Student: We have a bacterial DRTGG domain-containing protein as the target and a 63-residue minibinder to start from.

Target sequence: MRLSEVKRILKAQVATGEDRLDMEIMAGAGGDLMSDILRGPKEGVLLLSGLNNIQSVRTAVIAGASALILVRDKIPDDDMKDQARENGLPLLTTPFTMFTACGRLFSAGLRGVEKKRPE

Starting binder: SLKKKLRKEAKKILNEIMDIILNFAYEVVQQPKTPENERKYQLLKSLAIAAQDAYDEAMRILQ

Which part of the target matters here?

Tutor: The site is mostly helical. The target offers nonpolar L33, M34, L38, V61 and I62, polar S35, Q55, T59, Q83 and N87, and charged R39, R58 and E86. Of these, L33 and R39 lie in loops. All structures and binding effects here are computed estimates, with no experimental test behind them.

Student: The first step is Y26I, in the binder's first helix. What happens?

Tutor: It is predicted to be neutral. Neither the starting design nor the variant has a reliable modeled position on the target, so the tie says little about this residue. The starting design remains the current lead.

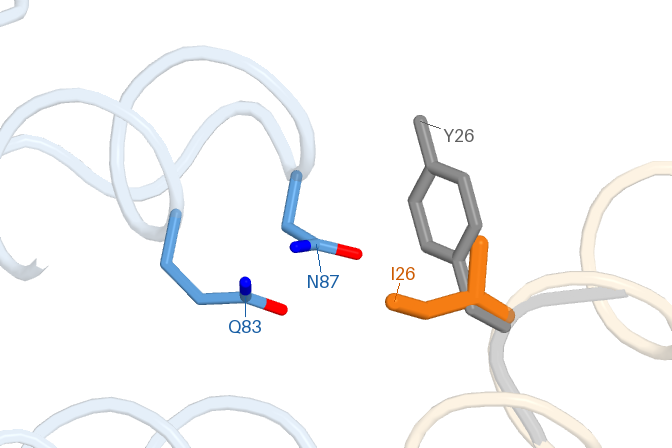
Y26I near target Q83 and N87, with the old binder laid onto the new pose, the old side chain gray, the new one orange and target residues blue. Here and below, any dashes link polar atoms that lie close in one sampled model; the discussion ignores those that don't recur across predictions.

Student: What about I49K, in the second helix?

Tutor: That ranks worse. A branched hydrocarbon gives way to a flexible, positively charged side chain, but both poses are uncertain, so no contact can explain the drop.

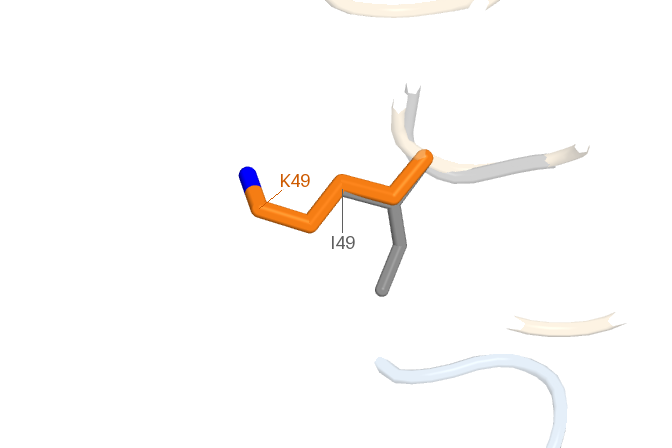
I49K, with the old binder laid onto the new pose and no target residue close enough to draw.

Student: And I49Y?

Tutor: It also ranks lower. The aromatic ring leaves the docking unresolved, so I49 stays, without a structural explanation.

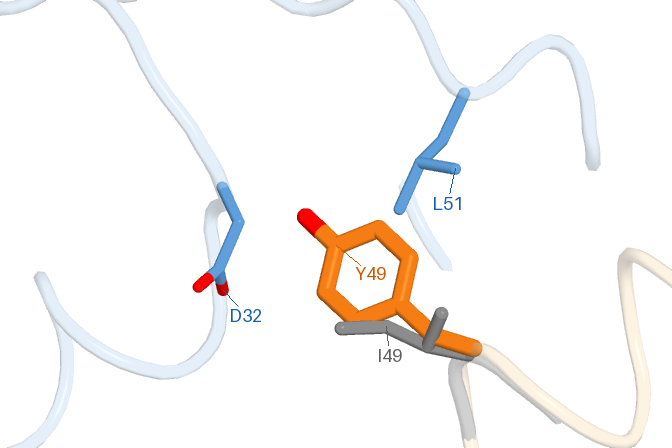
I49Y near target D32 and L51, with the old binder laid onto the new pose.

Student: How do A25G, I49K and D53E fare together?

Tutor: Their predicted effect is negative, and the pose is still uncertain. Glycine tends to destabilize helices, and I49K already ranks lower alone, but the three contributions cannot be separated.

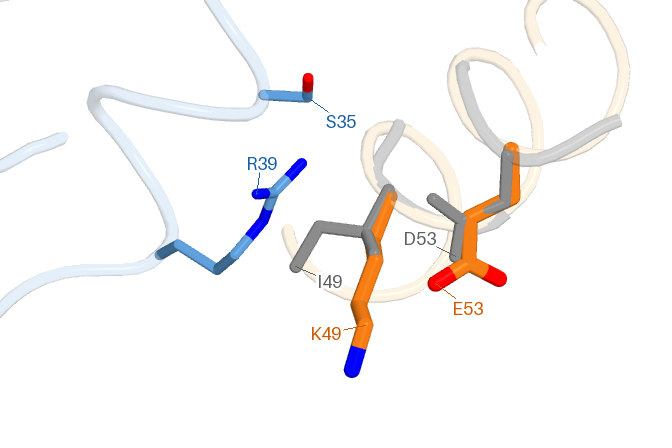
I49K and D53E with target S35 and R39.

Student: What does L22I do in the first helix?

Tutor: Predicted affinity is far higher, and this becomes the current lead. A well-defined complex appears, with binder I22 resting against target M34, R58 and I62. Leucine and isoleucine are equally large, but isoleucine branches closer to the backbone. That shape may suit this largely nonpolar patch, though there is no dependable leucine pose for comparison.

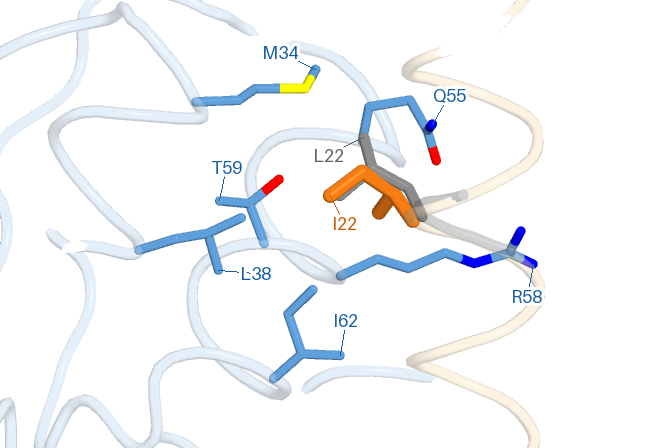
L22I among target M34, L38, Q55, R58, T59 and I62.

Student: Next come Y26E, K45T and D53Y together.

Tutor: They rank far worse, and the binder loses its defined placement. In the current lead, Y26 lies against target R58, V61, I62, Q83 and N87, hydrogen bonding to the last two. Binder K45 leans on target L38, and binder D53 forms a salt bridge with target R39. The replacements remove a ring, shorten a side chain and take away the salt bridge's negative charge. Any of those could contribute.

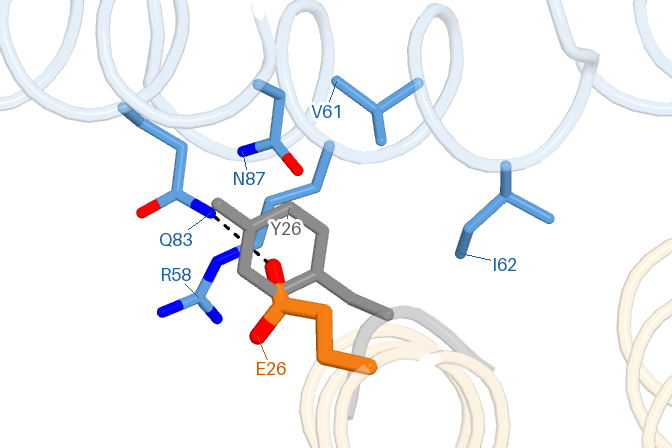
Y26E with target R58, V61, I62, Q83 and N87.

Student: What is the result of Q52S, in the second helix?

Tutor: Predicted affinity is lower. Glutamine touches target L33 and S35, whereas serine keeps only S35, although it adds a hydrogen bond there. Lost reach may matter, and the new bond evidently does not guarantee a gain. Q52 stays.

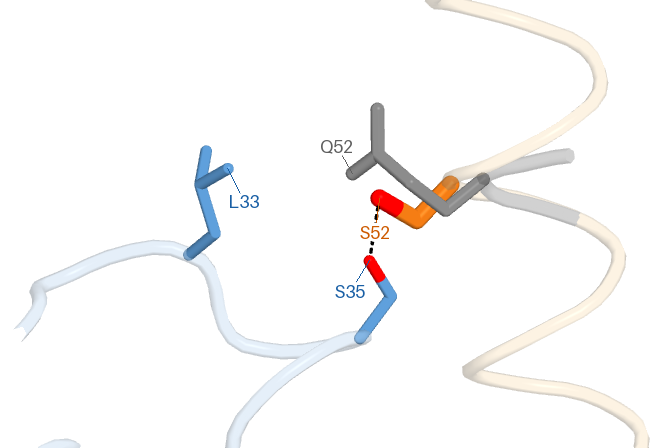
Q52S beside target L33 and S35.

Student: And the combination of E16K, F24A and K45I?

Tutor: It ranks better, so all three enter the current lead. Binder positions 16 and 24 have no persistent contact with the target before or after. At 45, lysine meets target L38, while isoleucine meets both L38 and I62. Putting a nonpolar side chain against these nonpolar residues is a plausible source of the gain, but the step does not isolate it.

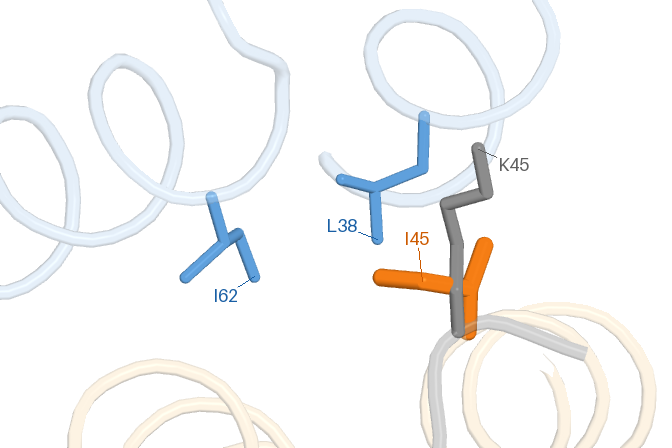
K45I with target L38 and I62.

Student: What does I45A do from there?

Tutor: It is predicted to be deleterious. Alanine only grazes target L38 and no longer reaches I62. Binder I49 picks up contact with target S35, apparently without compensating. This suggests that position 45 needs enough nonpolar bulk to span the patch, so isoleucine stays.

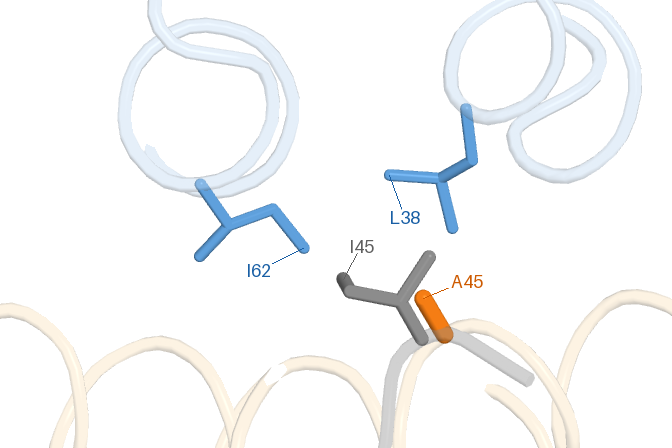
I45A with target L38 and I62.

Student: How does Y26Q compare with the current lead?

Tutor: It ranks far lower, with no trustworthy pose left. Glutamine can form hydrogen bonds, but it lacks the broad ring that tyrosine lays against target R58, V61 and I62, and it may not reach Q83 and N87 in the same way. Polarity alone seems insufficient here.

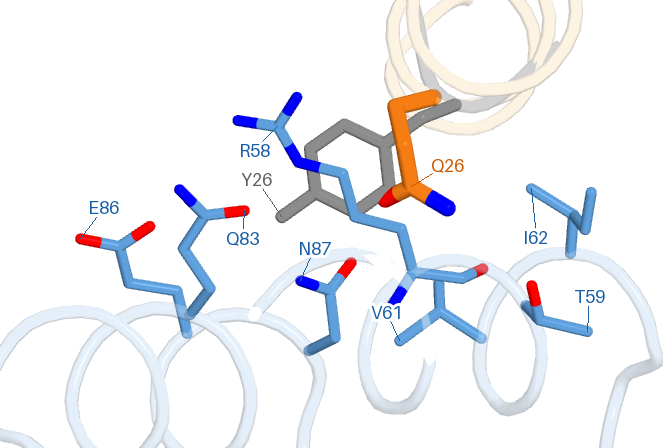
Y26Q laid onto the earlier design's pose, with target R58, V61, I62, Q83 and N87 among the residues drawn.

Student: What about Q52D?

Tutor: Predicted affinity is essentially unchanged, so Q52 stays. In the current lead, glutamine's only steady partner is target S35. Aspartate keeps that contact and adds a hydrogen bond. Elsewhere, binder I49 gains contact with target S35 and L38, while binder Y41 stops packing against target I62, and these shifts may cancel. Serine and aspartate both bond to S35 yet fare differently, so that bond alone does not explain the outcomes.

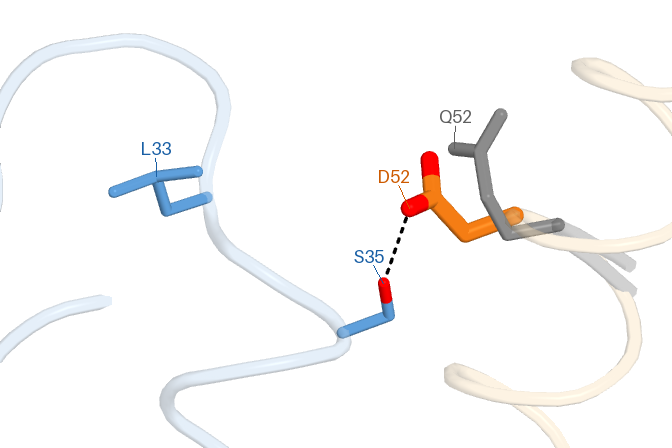
Q52D beside target L33 and S35.

Student: And A24K, in the first helix?

Tutor: The ranking holds about level. Neither alanine nor lysine engages the target consistently, which probably explains why a change in both size and charge is tolerated. The current lead keeps A24.

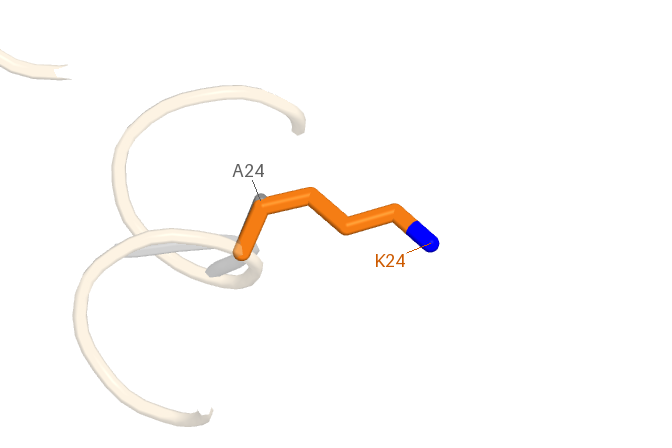
A24K, with no target residue close enough to draw.

Student: What happens when Y26I is made in the current lead?

Tutor: The predicted effect is strongly negative, and the docking becomes uncertain. Isoleucine is nonpolar, but it offers neither tyrosine's flat ring nor any side-chain hydrogen bond to target Q83 and N87. Taken with Y26Q, this suggests that the site favors ring and hydroxyl together. The same replacement is neutral in the starting design, presumably because there is no settled interface to lose.

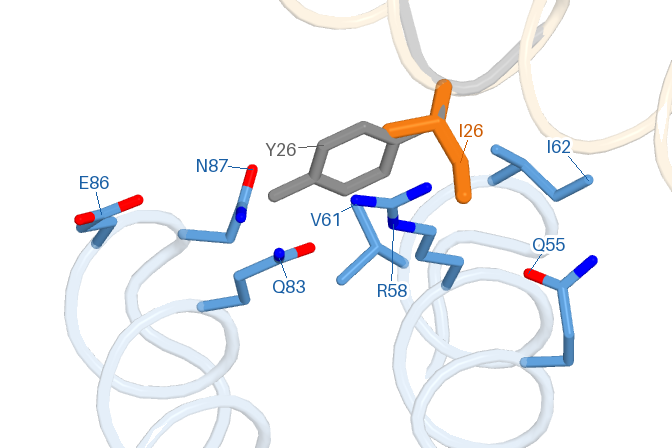
Y26I laid onto the earlier design's pose, with target R58, V61, I62, Q83 and N87 among the residues drawn.

Student: How does N23Q do, in that same helix?

Tutor: It ranks worse. Both amides hydrogen bond to target R58, and binder I22 even gains contact with target Q55, so the contacts do not account for the decline. The longer side chain may be costlier to hold in place. N23 stays.

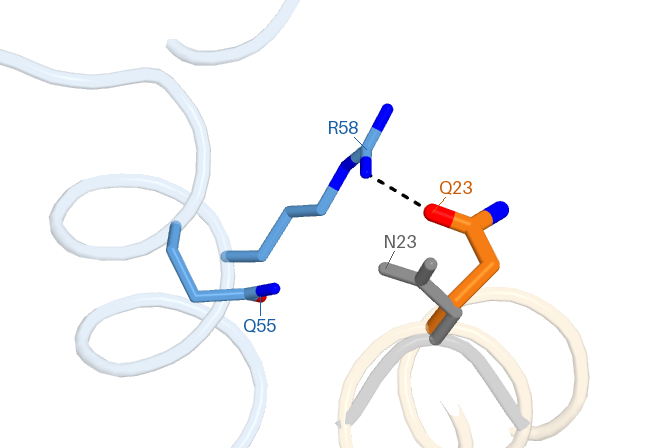
N23Q with target Q55 and R58.

Student: Now Q30M, Y41H and Q52A together?

Tutor: Predicted affinity is lower for the trio. Binder Q30, in the first helix, hydrogen bonds to target N87, which methionine merely brushes. In the second helix, H41 keeps tyrosine's hydrogen bond to the backbone of target I62 but loses the packing there. A52 touches target M34 as well as S35, binder I49 gains target L38, and binder D56 gains a hydrogen bond to S35. The lost N87 bond could matter, but no single replacement can be blamed.

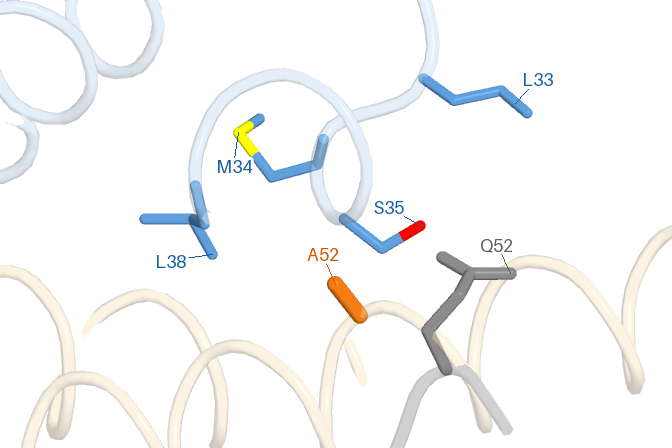
Q52A among target L33, M34, S35 and L38.

Student: What about Y41K on its own?

Tutor: It is predicted to be beneficial and joins the current lead. Tyrosine sits against target I62 and bonds to its backbone, while lysine hardly touches it, so the local contacts do not explain the gain. Elsewhere, binder N23 adds a hydrogen bond to target Q55, and binder I22 loses contact with target R58. The binder may be settling into a slightly different fit.

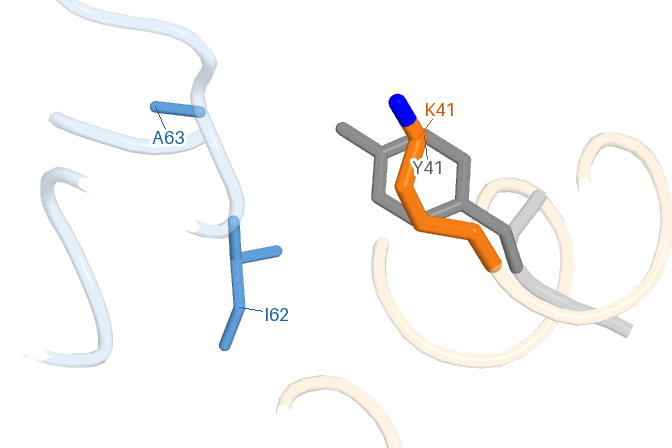
Y41K near target I62 and A63.

Student: What comes of D19Y, N23L and Q30D, all in the first helix?

Tutor: The design ranks far worse. In the current lead, D19 hydrogen bonds to target Q55, N23 to Q55 and R58, and Q30 to N87. Afterward, Y19 simply rests on Q55, L23 rests on R58, and the shorter D30 has no lasting partner. Binder I49 gains contact with target L38. Losing this row of hydrogen bonds is the likely cause, though each replacement's share is unknown.

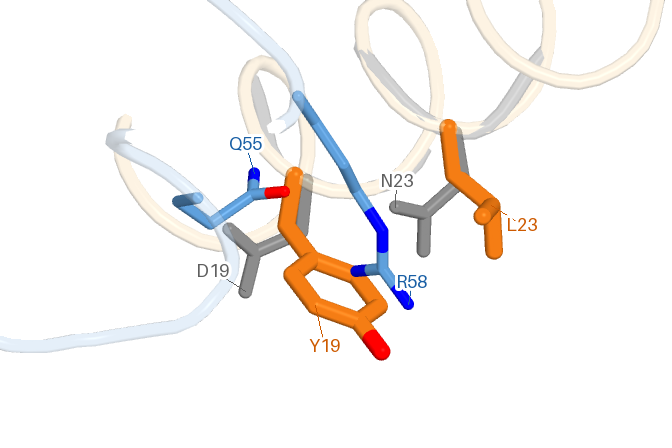
N23L and D19Y with target Q55 and R58.

Student: And M18D, in the same helix?

Tutor: The predicted effect is negative. Methionine only skims target M34, and aspartate actually makes fuller contact with it. However, a carboxylate against a nonpolar side chain may give up water without finding a polar partner. Binder N23 also loses its hydrogen bond to target Q55. M18 stays.

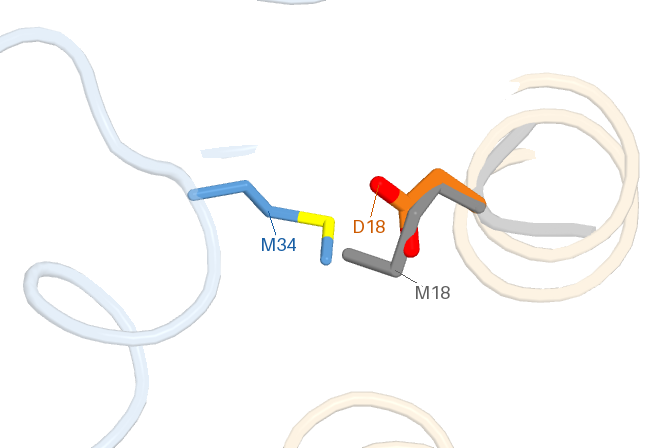
M18D beside target M34.

Student: What does A25Q do?

Tutor: Predicted affinity is far lower, and no convincing pose survives. Binder A25, in the first helix, sets its methyl group against target I62. Glutamine is larger and polar, so it probably crowds a close, nonpolar fit. Alanine stays.

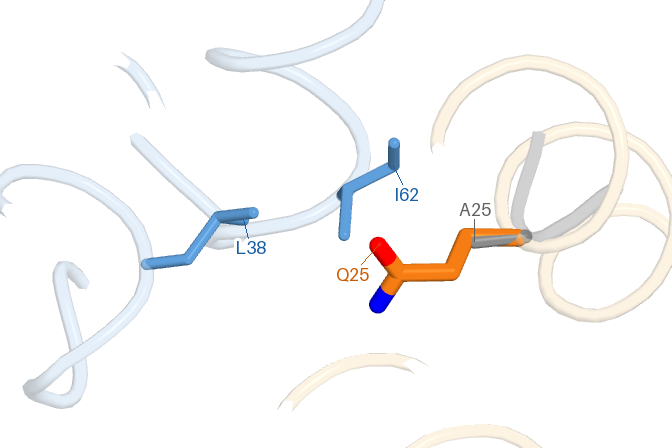
A25Q near target L38 and I62.

Student: Which design ranks highest overall?

Tutor: The one carrying E16K, L22I, F24A, Y41K and K45I. It ranks far better than the start and has a confidently predicted interface.

Final binder: SLKKKLRKEAKKILNKIMDIIINAAYEVVQQPKTPENERKKQLLISLAIAAQDAYDEAMRILQ

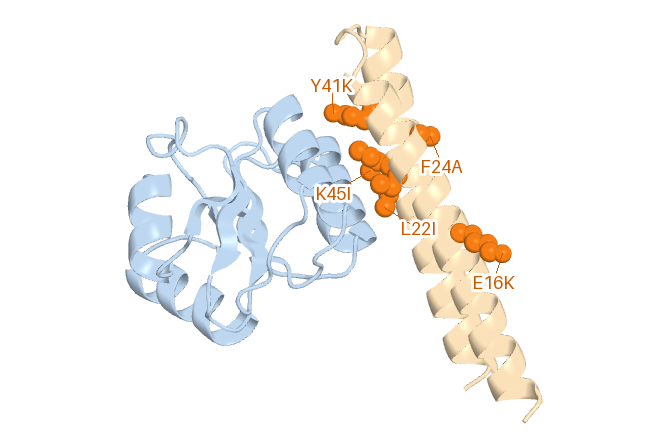
The whole final complex, with the target pale blue, the binder pale orange and side chains that differ from the start as orange spheres.

Student: So what does this target want from a binder?

Tutor: The predictions favor a closely fitted nonpolar center around target M34, L38 and I62. The binder supplies it with isoleucine at 22, a small alanine at 25 and a bulkier nonpolar residue, isoleucine, at 45. Tyrosine at 26 covers target R58, V61 and I62 while hydrogen bonding to Q83 and N87.

Around that center, they favor polar partners. Binder D19 and N23 serve target Q55, N23 also serves R58, and Q30 serves N87. On the second helix, Q52 meets target L33 and S35, I49 lies against target R39, and D53 pairs with that arginine's charge. The evidence for D19, Q30 and D53 is less direct, since they change only in combinations. Lysine is preferred to tyrosine at 41 despite little contact, and position 24 accepts alanine or lysine.

The predictions argue most strongly against giving up I22 or Y26, putting a large polar side chain at 25, or stripping the first helix of its hydrogen bonds. They also disfavor alanine at 45, serine at 52, glutamine at 23 and a negative charge at 18, beside target M34.